Engineer: The target is a DUF7704 domain-containing protein from Fusarium.

Target sequence: MATIKSIPSLYRGVFTWVDPIVASGTAYALIFHRDFMLAQLSPLFSPRVEAYDPWLWQVAGGYVVISAMQGGLLRYTNDLNIWKICQGAVCAMDLMILFSIWEMRNPPHSWSMASMSAKDWANVYGTAAFALIRIFFILEVGFGKPTKKVHSS

Starting binder sequence: DEPHELAGEFLSEAMADFAEIAPNPLLGFLYLTLFLFLLLEVNQTIDAIDELEEEAKTPEEKKEAEKEKKELIAELKAEIAEHKKDAAAIKAQL

The predicted pose of the binder on its target:
């Protein structure tokens, strides 16, 4: 068993609290608030095409898996390699989300930054922030800062 | 001068600065990267302070912990001040 290295509290909070809450909320909205979720993603998705509802179930299922992995599995282990595998997998999902934001642009596939709405910026910056945090974690950024110890003698 | 209060004030001010910078994508991503890196540094300092307070049991240990805590609080203030300078420089490019 490798020596347990303390995972900084910021990472622990983000991965075991923020991620599962956001993923569960996203899954819930994809199942029970589909018109709202589609409108938040892009005007191109309004009105909802009910023939595509089965895909929304599959997407929601992916978010449930993420929520269970981040909020459940990571609470039962401090193995850094398991944590890194989890963040790598979710980082891959983050990159796919960034590409999907480009595909759902209005007009489609636009590279124009000037045409981005406030929702577009929130989606890009929010997804990029989580991807960066996962990359920083895998690279152990912010790990190992010397803890000051109290010395009585 | 509570360390968690200082960190909270830093976060609040930093989020306001980010909202001002975000419409410029080059400066926005630069700021995001710097903010996240510095947020991790602040988190390490706060964790170190919390550990010192938790581990000190005897009066002698508490005295030494208080001395070291003052040093960590000074470090935290310096990290926040450096970030404020970086944010001002980025805002000047707007």
């Amino acid at each position: 068993m490798a020596t347990i290295k303390s995972i900084p509290s910021l990472y622990r909070g983000v991965f075991t609290w923020v991620d599962p809450i956001v993923a569960s909320g996203t899954a819930y909205a994809l199942i029970f608030h589909r018109d709202f979720m589609l409108a938040q993603l892009s005007p191109l998705f309004s009105p909802r095409v009910e023939a595509y509802d089965p895909w929304l179930w599959q997407v929601a299922g992916g978010y449930v898996v993420i929520s269970a992995m981040q909020g459940g599995l990571l609470r039962y282990t401090n193995d850094l390699n398991i944590w890194k595998i989890c963040q790598g997998a979710v980082c891959a999902m983050d990159l796919m989300i960034l590409f999907s934001i480009w595909e759902m642009r209005n007009p489609p596939h636009s590279w124009s930054m000037a045409s981005m709405s406030a929702k577009d910026w929130a989606n890009v910056y929010g997804t990029a922030a989580f991807a960066l945090i996962r990359i920083f974690f895998i690279l152990e950024v912010g790990f190992g800062k010397p803890t000051k110890k109290v010395h009585s003698s | 001068d509570e360390p968690h209060e200082l960190a909270g004030e830093f976060l609040s001010e930093a989020m306001a600065d980010f909202a001002e910078i975000a419409p410029n994508p080059l400066l926005g991503f630069l700021y995001l990267t710097l903010f996240l890196f510095l947020l991790l540094e602040v988190n390490q300092t706060i964790d170190a302070i919390d550990e010192l307070e938790e581990e000190a049991k005897t009066p002698e240990e508490k005295k030494e912990a208080e001395k070291e805590k003052k040093e960590l609080i000074a470090e935290l203030k310096a990290e926040i001040a450096e970030h404020k300078k970086d944010a001002a420089a980025i805002k000047a490019q707007l």

The structures and binding effects here are model predictions, so experiments might show something different.

Binder Ala22, in helix 1, rests against the target's Tyr125 and forms a backbone hydrogen bond to it. With A22E, would you expect a stronger or weaker binder?

Analyst: Weaker, by prediction. Glu22 keeps both the packing and the hydrogen bond, so the contacts don't explain the drop. A longer, charged side chain may be awkward so close to the aromatic ring. The starting design remains the reference, the best design so far.

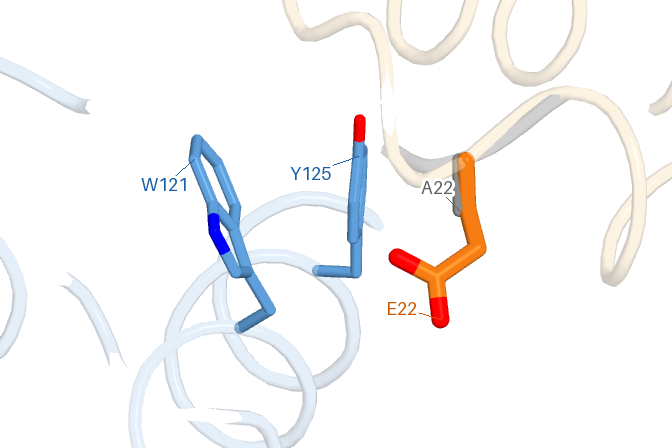
A22E is shown with the old side chain in gray, the new one in orange, and target residues Trp121 and Tyr125 in blue. In every panel, a dashed line is a polar contact in that particular model; some don't hold up in repeat predictions, and the text doesn't count them.

Engineer: Phe29, in binder helix 2, only grazes the target's Tyr125 and Ala128. Is F29M predicted to hurt how the binder sticks?

Analyst: No, it is expected to help. Met29 settles against both residues. Its flexible, nonpolar chain probably follows the surface of this target helix better than a rigid ring can. F29M is carried into the new reference.

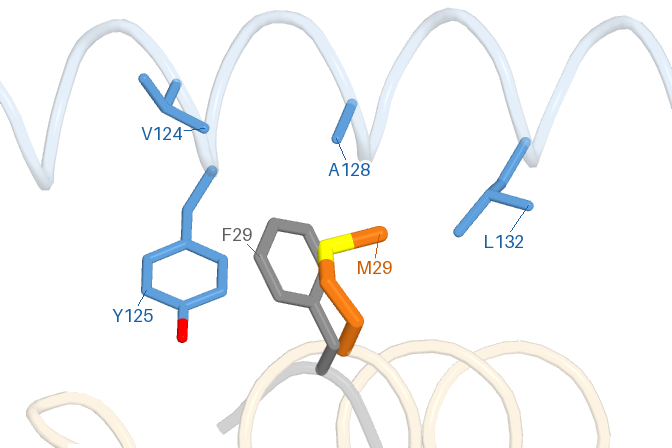
F29M is shown beside target residues Val124, Tyr125, Ala128 and Leu132.

Engineer: Further along helix 2, Leu36 lies against the target's Leu132, Ile133 and Phe136. Does the modelled binder become less sticky with L36M?

Analyst: No, it is predicted to be about equally sticky. Met36 keeps target Phe136 and reaches Ala129, but leaves Leu132 and Ile133. Elsewhere, binder Gln44 gains a hydrogen bond to the backbone of target Gly142, while binder Leu39 loses target Leu10. The gains and losses may cancel, and the reference keeps Leu36.

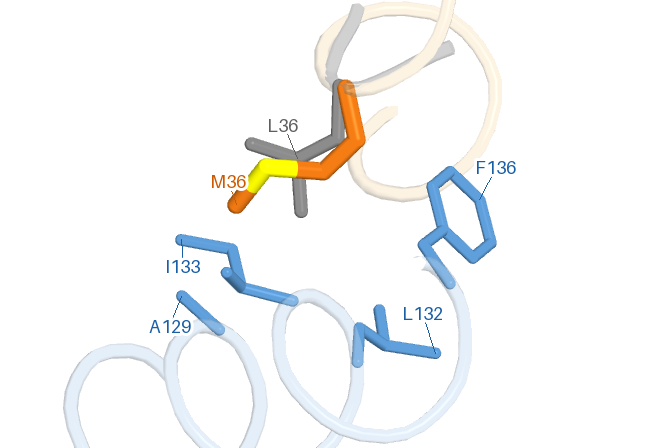
L36M is shown with target residues Ala129, Leu132, Ile133 and Phe136.

Engineer: Binder Met29 now sits on the target's Tyr125 and Ala128. Would M29E leave predicted binding any different from the reference?

Analyst: Yes, it is predicted to be far weaker. The variant cannot be placed reliably on the target, so there are no new contacts to describe. A likely cause is the cost of stripping water from a carboxylate to press it onto a largely nonpolar patch. Met29 stays.

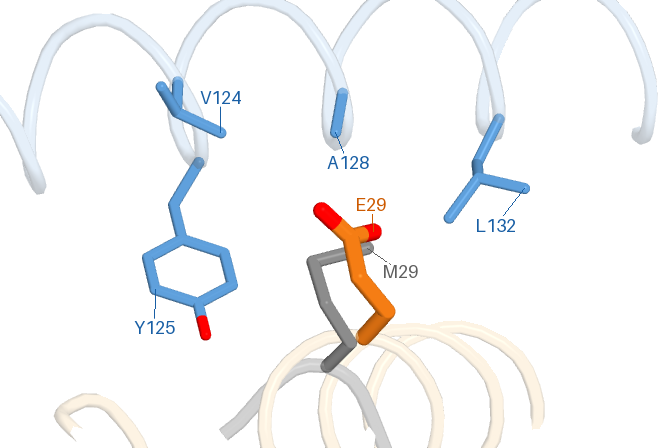
M29E is shown near target residues Val124, Tyr125, Ala128 and Leu132.

Engineer: Glu68, in binder helix 3, has no consistent contact with the target. Assess whether E68L damages predicted binding.

Analyst: It doesn't; computed binding improves. Leu68 brushes the target's Lys149 and Val150. Binder Leu52 also gains contact with Lys149, and binder Gln44 meets target Pro8 and hydrogen-bonds to the Gly142 backbone. Since the leucine's own contact is light, the benefit may be partly indirect, with a nonpolar surface helping this target loop settle. The reference now carries F29M+E68L.

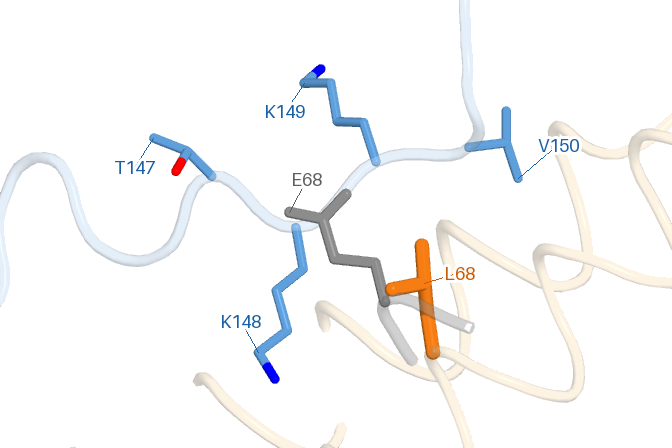
E68L is shown alongside target residues Thr147, Lys148, Lys149 and Val150.

Engineer: Leu32, in binder helix 2, nestles against the target's Ala128, Ala129 and Leu132. If L32I were made, would you predict a stronger or weaker binder?

Analyst: Weaker, in the prediction. Ile32 keeps target Ala129 and picks up Tyr125, but loses Ala128 and Leu132. Binder Leu36 also comes off Ala129, and binder Gln44 off target Pro8. Isoleucine is the same size as leucine but branches nearer the backbone, which suggests that shape matters here. Leu32 stays.

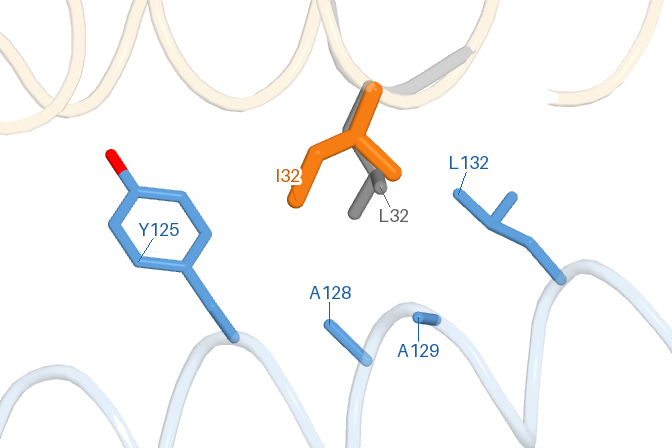
L32I is shown with target residues Tyr125, Ala128, Ala129 and Leu132.

Engineer: In binder helix 1, Phe18 presses against the target's Tyr125. Would you expect F18V to hurt binding?

Analyst: Yes, it's predicted to hurt badly. Val18 hardly reaches the tyrosine, and binder Gln44 loses target Pro8. Valine is probably too short to replace the broad contact between two aromatic rings, so the reference keeps Phe18.

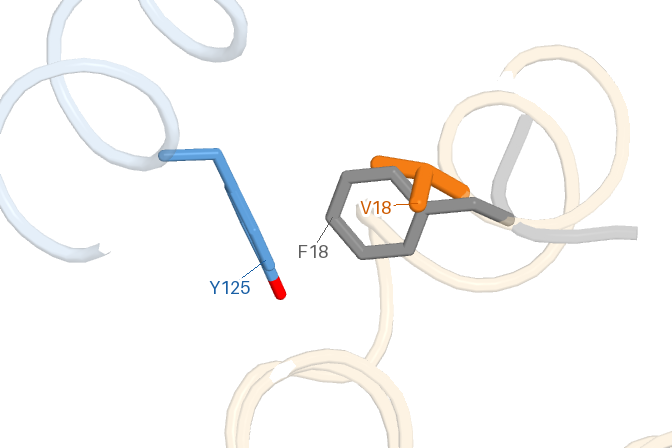
F18V is shown next to target residue Tyr125.

Engineer: Ala65, in binder helix 3, makes only glancing contact with the target's Val150. Is the A65K variant predicted to be less sticky?

Analyst: No, its computed binding is about the same. Lys65 touches that valine just as lightly, and binder Glu75 loses a salt bridge to target Lys148. Position 65 seems peripheral enough for a long, charged chain to point into water. The substitution is not carried forward.

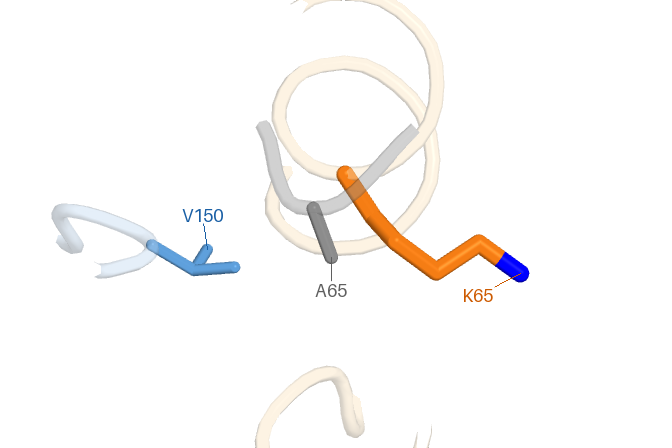
A65K is shown beside target residue Val150.

Engineer: Phe37, in binder helix 2, covers the target's Phe136 and Val141. Would F37Y make the modelled binder bind any differently?

Analyst: No, essentially no difference is predicted. Tyr37 covers the same residues, so the ring appears to do the work while the hydroxyl is tolerated. Binder Gln44 gains target Gly144 but loses Pro8 and its hydrogen bond to Gly142, and binder Leu52 loses target Lys149. Phe37 stays.

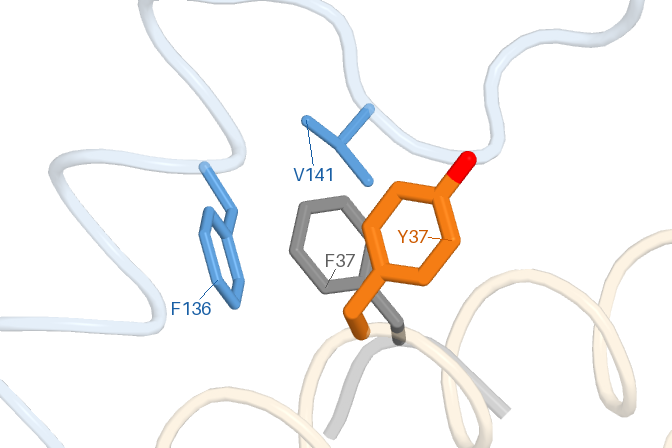
F37Y is shown with target residues Phe136 and Val141.

Engineer: Glu41, also in binder helix 2, forms a salt bridge with the target's Lys145. Assess whether E41W damages predicted binding.

Analyst: It doesn't; computed binding holds steady. Trp41 lies against the same lysine. Lysine has a long hydrocarbon stem below its charge, so packing there may make up for the lost salt bridge. With no clear gain, the reference keeps Glu41.

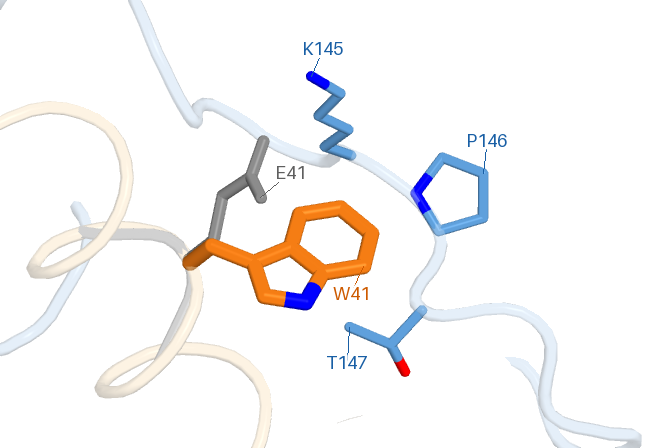
E41W is shown near target residues Lys145, Pro146 and Thr147.

Engineer: Back to binder Leu32 and its target partners Ala128, Ala129 and Leu132. Would you expect L32F to give a stronger or weaker binder?

Analyst: Much weaker, by prediction. Phe32 contacts target Ala129, Leu132 and Ile133, but leaves Ala128. Binder Pro25 gains target Trp121, while binder Leu36 loses target Ala129, binder Leu72 loses target Lys148, and binder Gln44 loses its hydrogen bond to target Gly142. The ring may be bulky enough to shift the whole binder. Together with L32I, this suggests a site fitted to leucine, which stays.

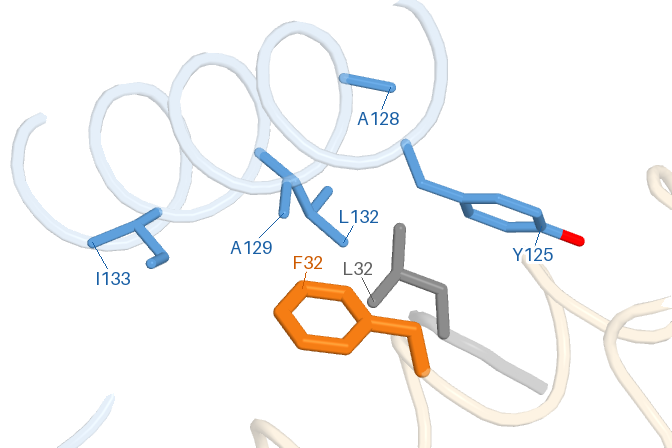
L32F is shown among target residues Tyr125, Ala128, Ala129, Leu132 and Ile133.

Engineer: Binder Ala22 has its packing and backbone hydrogen bond with the target's Tyr125. Is A22I expected to hurt binding?

Analyst: Yes, a large loss is predicted. Ile22 keeps both interactions and adds target Trp121, but far away, binder Leu52 loses target Lys149 and binder Glu75 loses its salt bridge to target Lys148. Since glutamate also fares poorly, this position probably needs a small side chain, and alanine favors a helix more than isoleucine does. Ala22 stays.

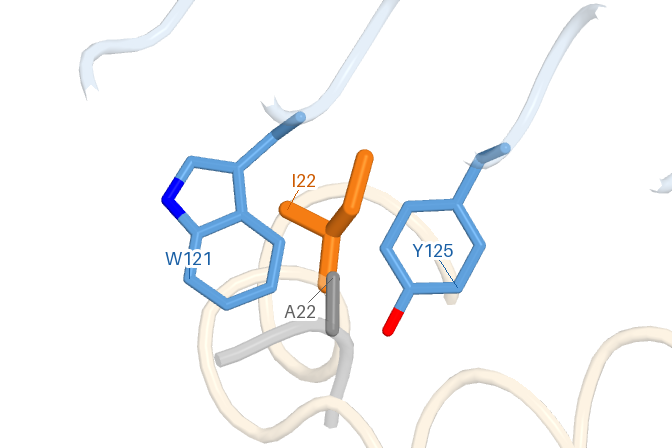
A22I is shown with target residues Trp121 and Tyr125.

Engineer: Pro25, at the start of binder helix 2, leans on the target's Met113. With P25V, does the modelled binder become less sticky?

Analyst: Yes, it is predicted to be less sticky. Val25 still meets that methionine, but binder Leu36, Gln44 and Leu52 lose target Ala129, Pro8 and Lys149, respectively. Proline suits the first turn of a helix, and its rigidity may help position what follows. The reference keeps it.

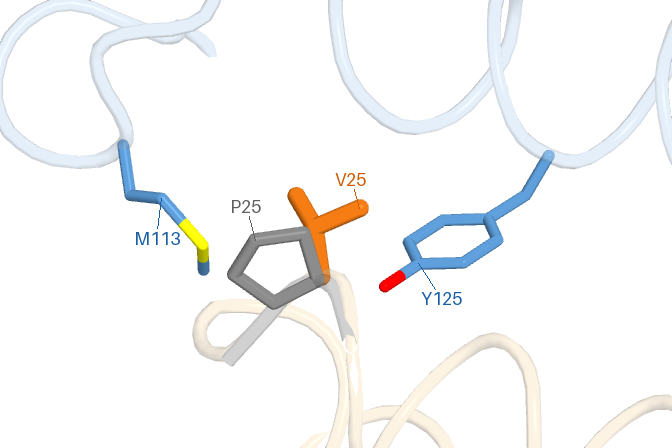
P25V is shown beside target residues Met113 and Tyr125.

Engineer: Glu71, in binder helix 3, makes a salt bridge to the target's Lys148. Would E71D change predicted binding relative to the reference?

Analyst: Yes, the variant is expected to bind more weakly. Asp71 has no lasting target contact, and binder Gln44, Leu52 and Leu72 lose target Pro8, Lys149 and Lys148, respectively. Aspartate has the same charge but is one carbon shorter, so it likely cannot reach the lysine. Glu71 stays.

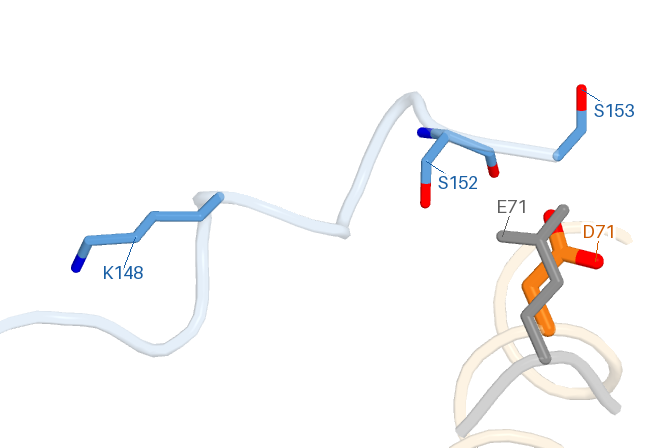
E71D is shown with target residues Lys148, Ser152 and Ser153.

Engineer: Pro23, in the loop between binder helices 1 and 2, skims the target's Met113 and Trp121. Assess whether P23W damages predicted binding.

Analyst: It does; computed binding suffers. For all its size, Trp23 only skims the same residues, and binder Gln44 loses target Pro8. The local contacts offer little explanation, though proline may be holding the loop in shape. The reference is unchanged.

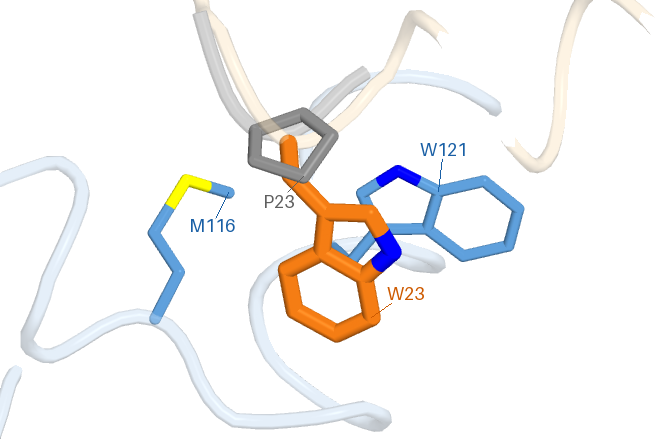
P23W is shown near target residues Met116 and Trp121.

Engineer: Asn43, in binder helix 2, hydrogen-bonds to the target's Ser9 and the backbone of Leu10, and also rests against that leucine. Would you predict a stronger or weaker binder with N43Q?

Analyst: Neither; predicted binding is comparable. Gln43 loses those hydrogen bonds and only brushes both residues, so the contacts don't account for the even result. Perhaps these bonds gain little over bonding to water. Asn43 stays.

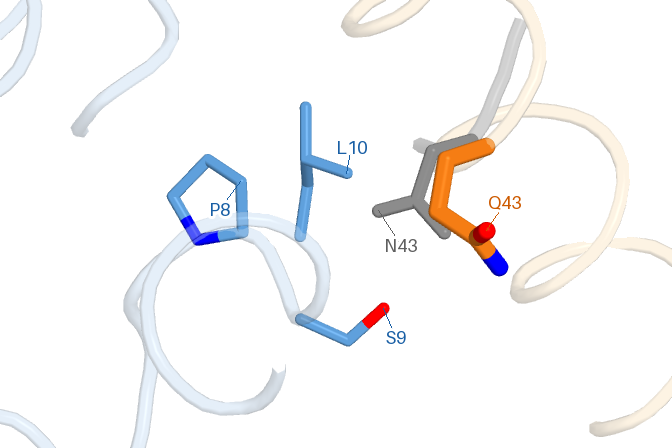
N43Q is shown alongside target residues Pro8, Ser9 and Leu10.

Engineer: Its neighbor in binder helix 2, Gln44, contacts the target's Pro8, Gly142 and Lys145, with a hydrogen bond to the Gly142 backbone. Would you expect Q44G to hurt binding?

Analyst: No, it is predicted to help a great deal. Gly44 has only faint contact with target Gly142 and Lys145. Binder Pro25, Thr33 and Glu41 gain target Trp121, Leu132 and Val141, respectively, while binder Leu40, Leu52 and Leu72 lose target Val141, Lys149 and Lys148. That exchange alone doesn't explain so large a gain. Glycine usually costs helix stability, but removing the side chain may let this helix sit more comfortably against the target loop. Q44G joins the reference.

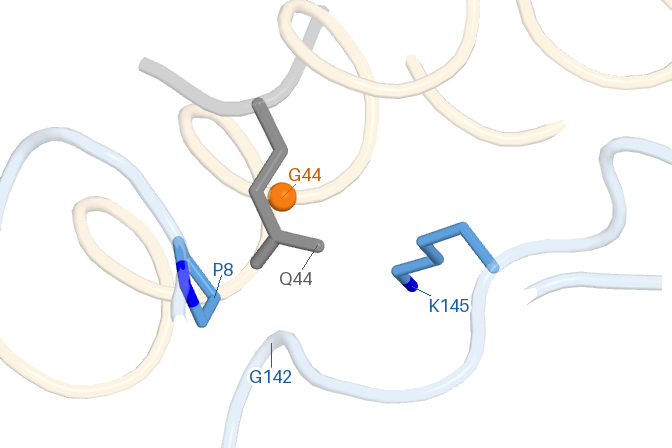
Q44G is shown with target residues Pro8, Gly142 and Lys145.

Engineer: Which variant is best overall?

Analyst: F29M+E68L+Q44G, which is predicted to bind far better than the starting design and has a confidently modelled interface.

Its sequence is: DEPHELAGEFLSEAMADFAEIAPNPLLGMLYLTLFLFLLLEVNGTIDAIDELEEEAKTPEEKKEAEKLKKELIAELKAEIAEHKKDAAAIKAQL

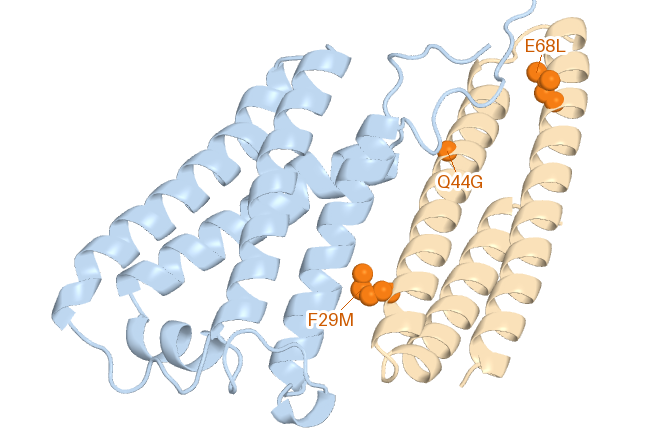
The whole final complex is shown with the target in pale blue, the binder in pale orange, and the substitutions F29M+E68L+Q44G as orange spheres.

Engineer: What does this target want from a binder?

Analyst: The predictions favor a closely fitted nonpolar face on binder helix 2. Its Met29, Leu32, Leu36, Phe37, Leu39 and Leu40 cover the target's helical surface from Tyr125 to Phe136, along with Val141, Leu10 and Tyr11. Flexible methionine does best of the residues tried at binder position 29, and leucine at 32, while 36 tolerates methionine and 37 tyrosine. Against target Tyr125, the favored binder residues are an aromatic at 18 and a small alanine at 22, followed by prolines at 23 and 25.

Along the target loop from Gly142 to Val150, the predictions favor glycine at binder position 44, leucine over glutamate at 68, and the reach of glutamate at 71, although its salt bridge is not among the final design's contacts. In that design, binder Glu41 and Glu75 pair with target Lys145, and binder Asn43 and Asp47 hydrogen-bond to target Ser9. Binder positions 41, 43 and 65 each tolerate the substitution tried.

The changes to avoid most are a negative charge at binder position 29, a bulky ring at 32, a short side chain at 18 and a larger, branched one at 22. Smaller losses are predicted for glutamate at 22, isoleucine at 32, aspartate at 71 and the replacements tried for Pro23 and Pro25.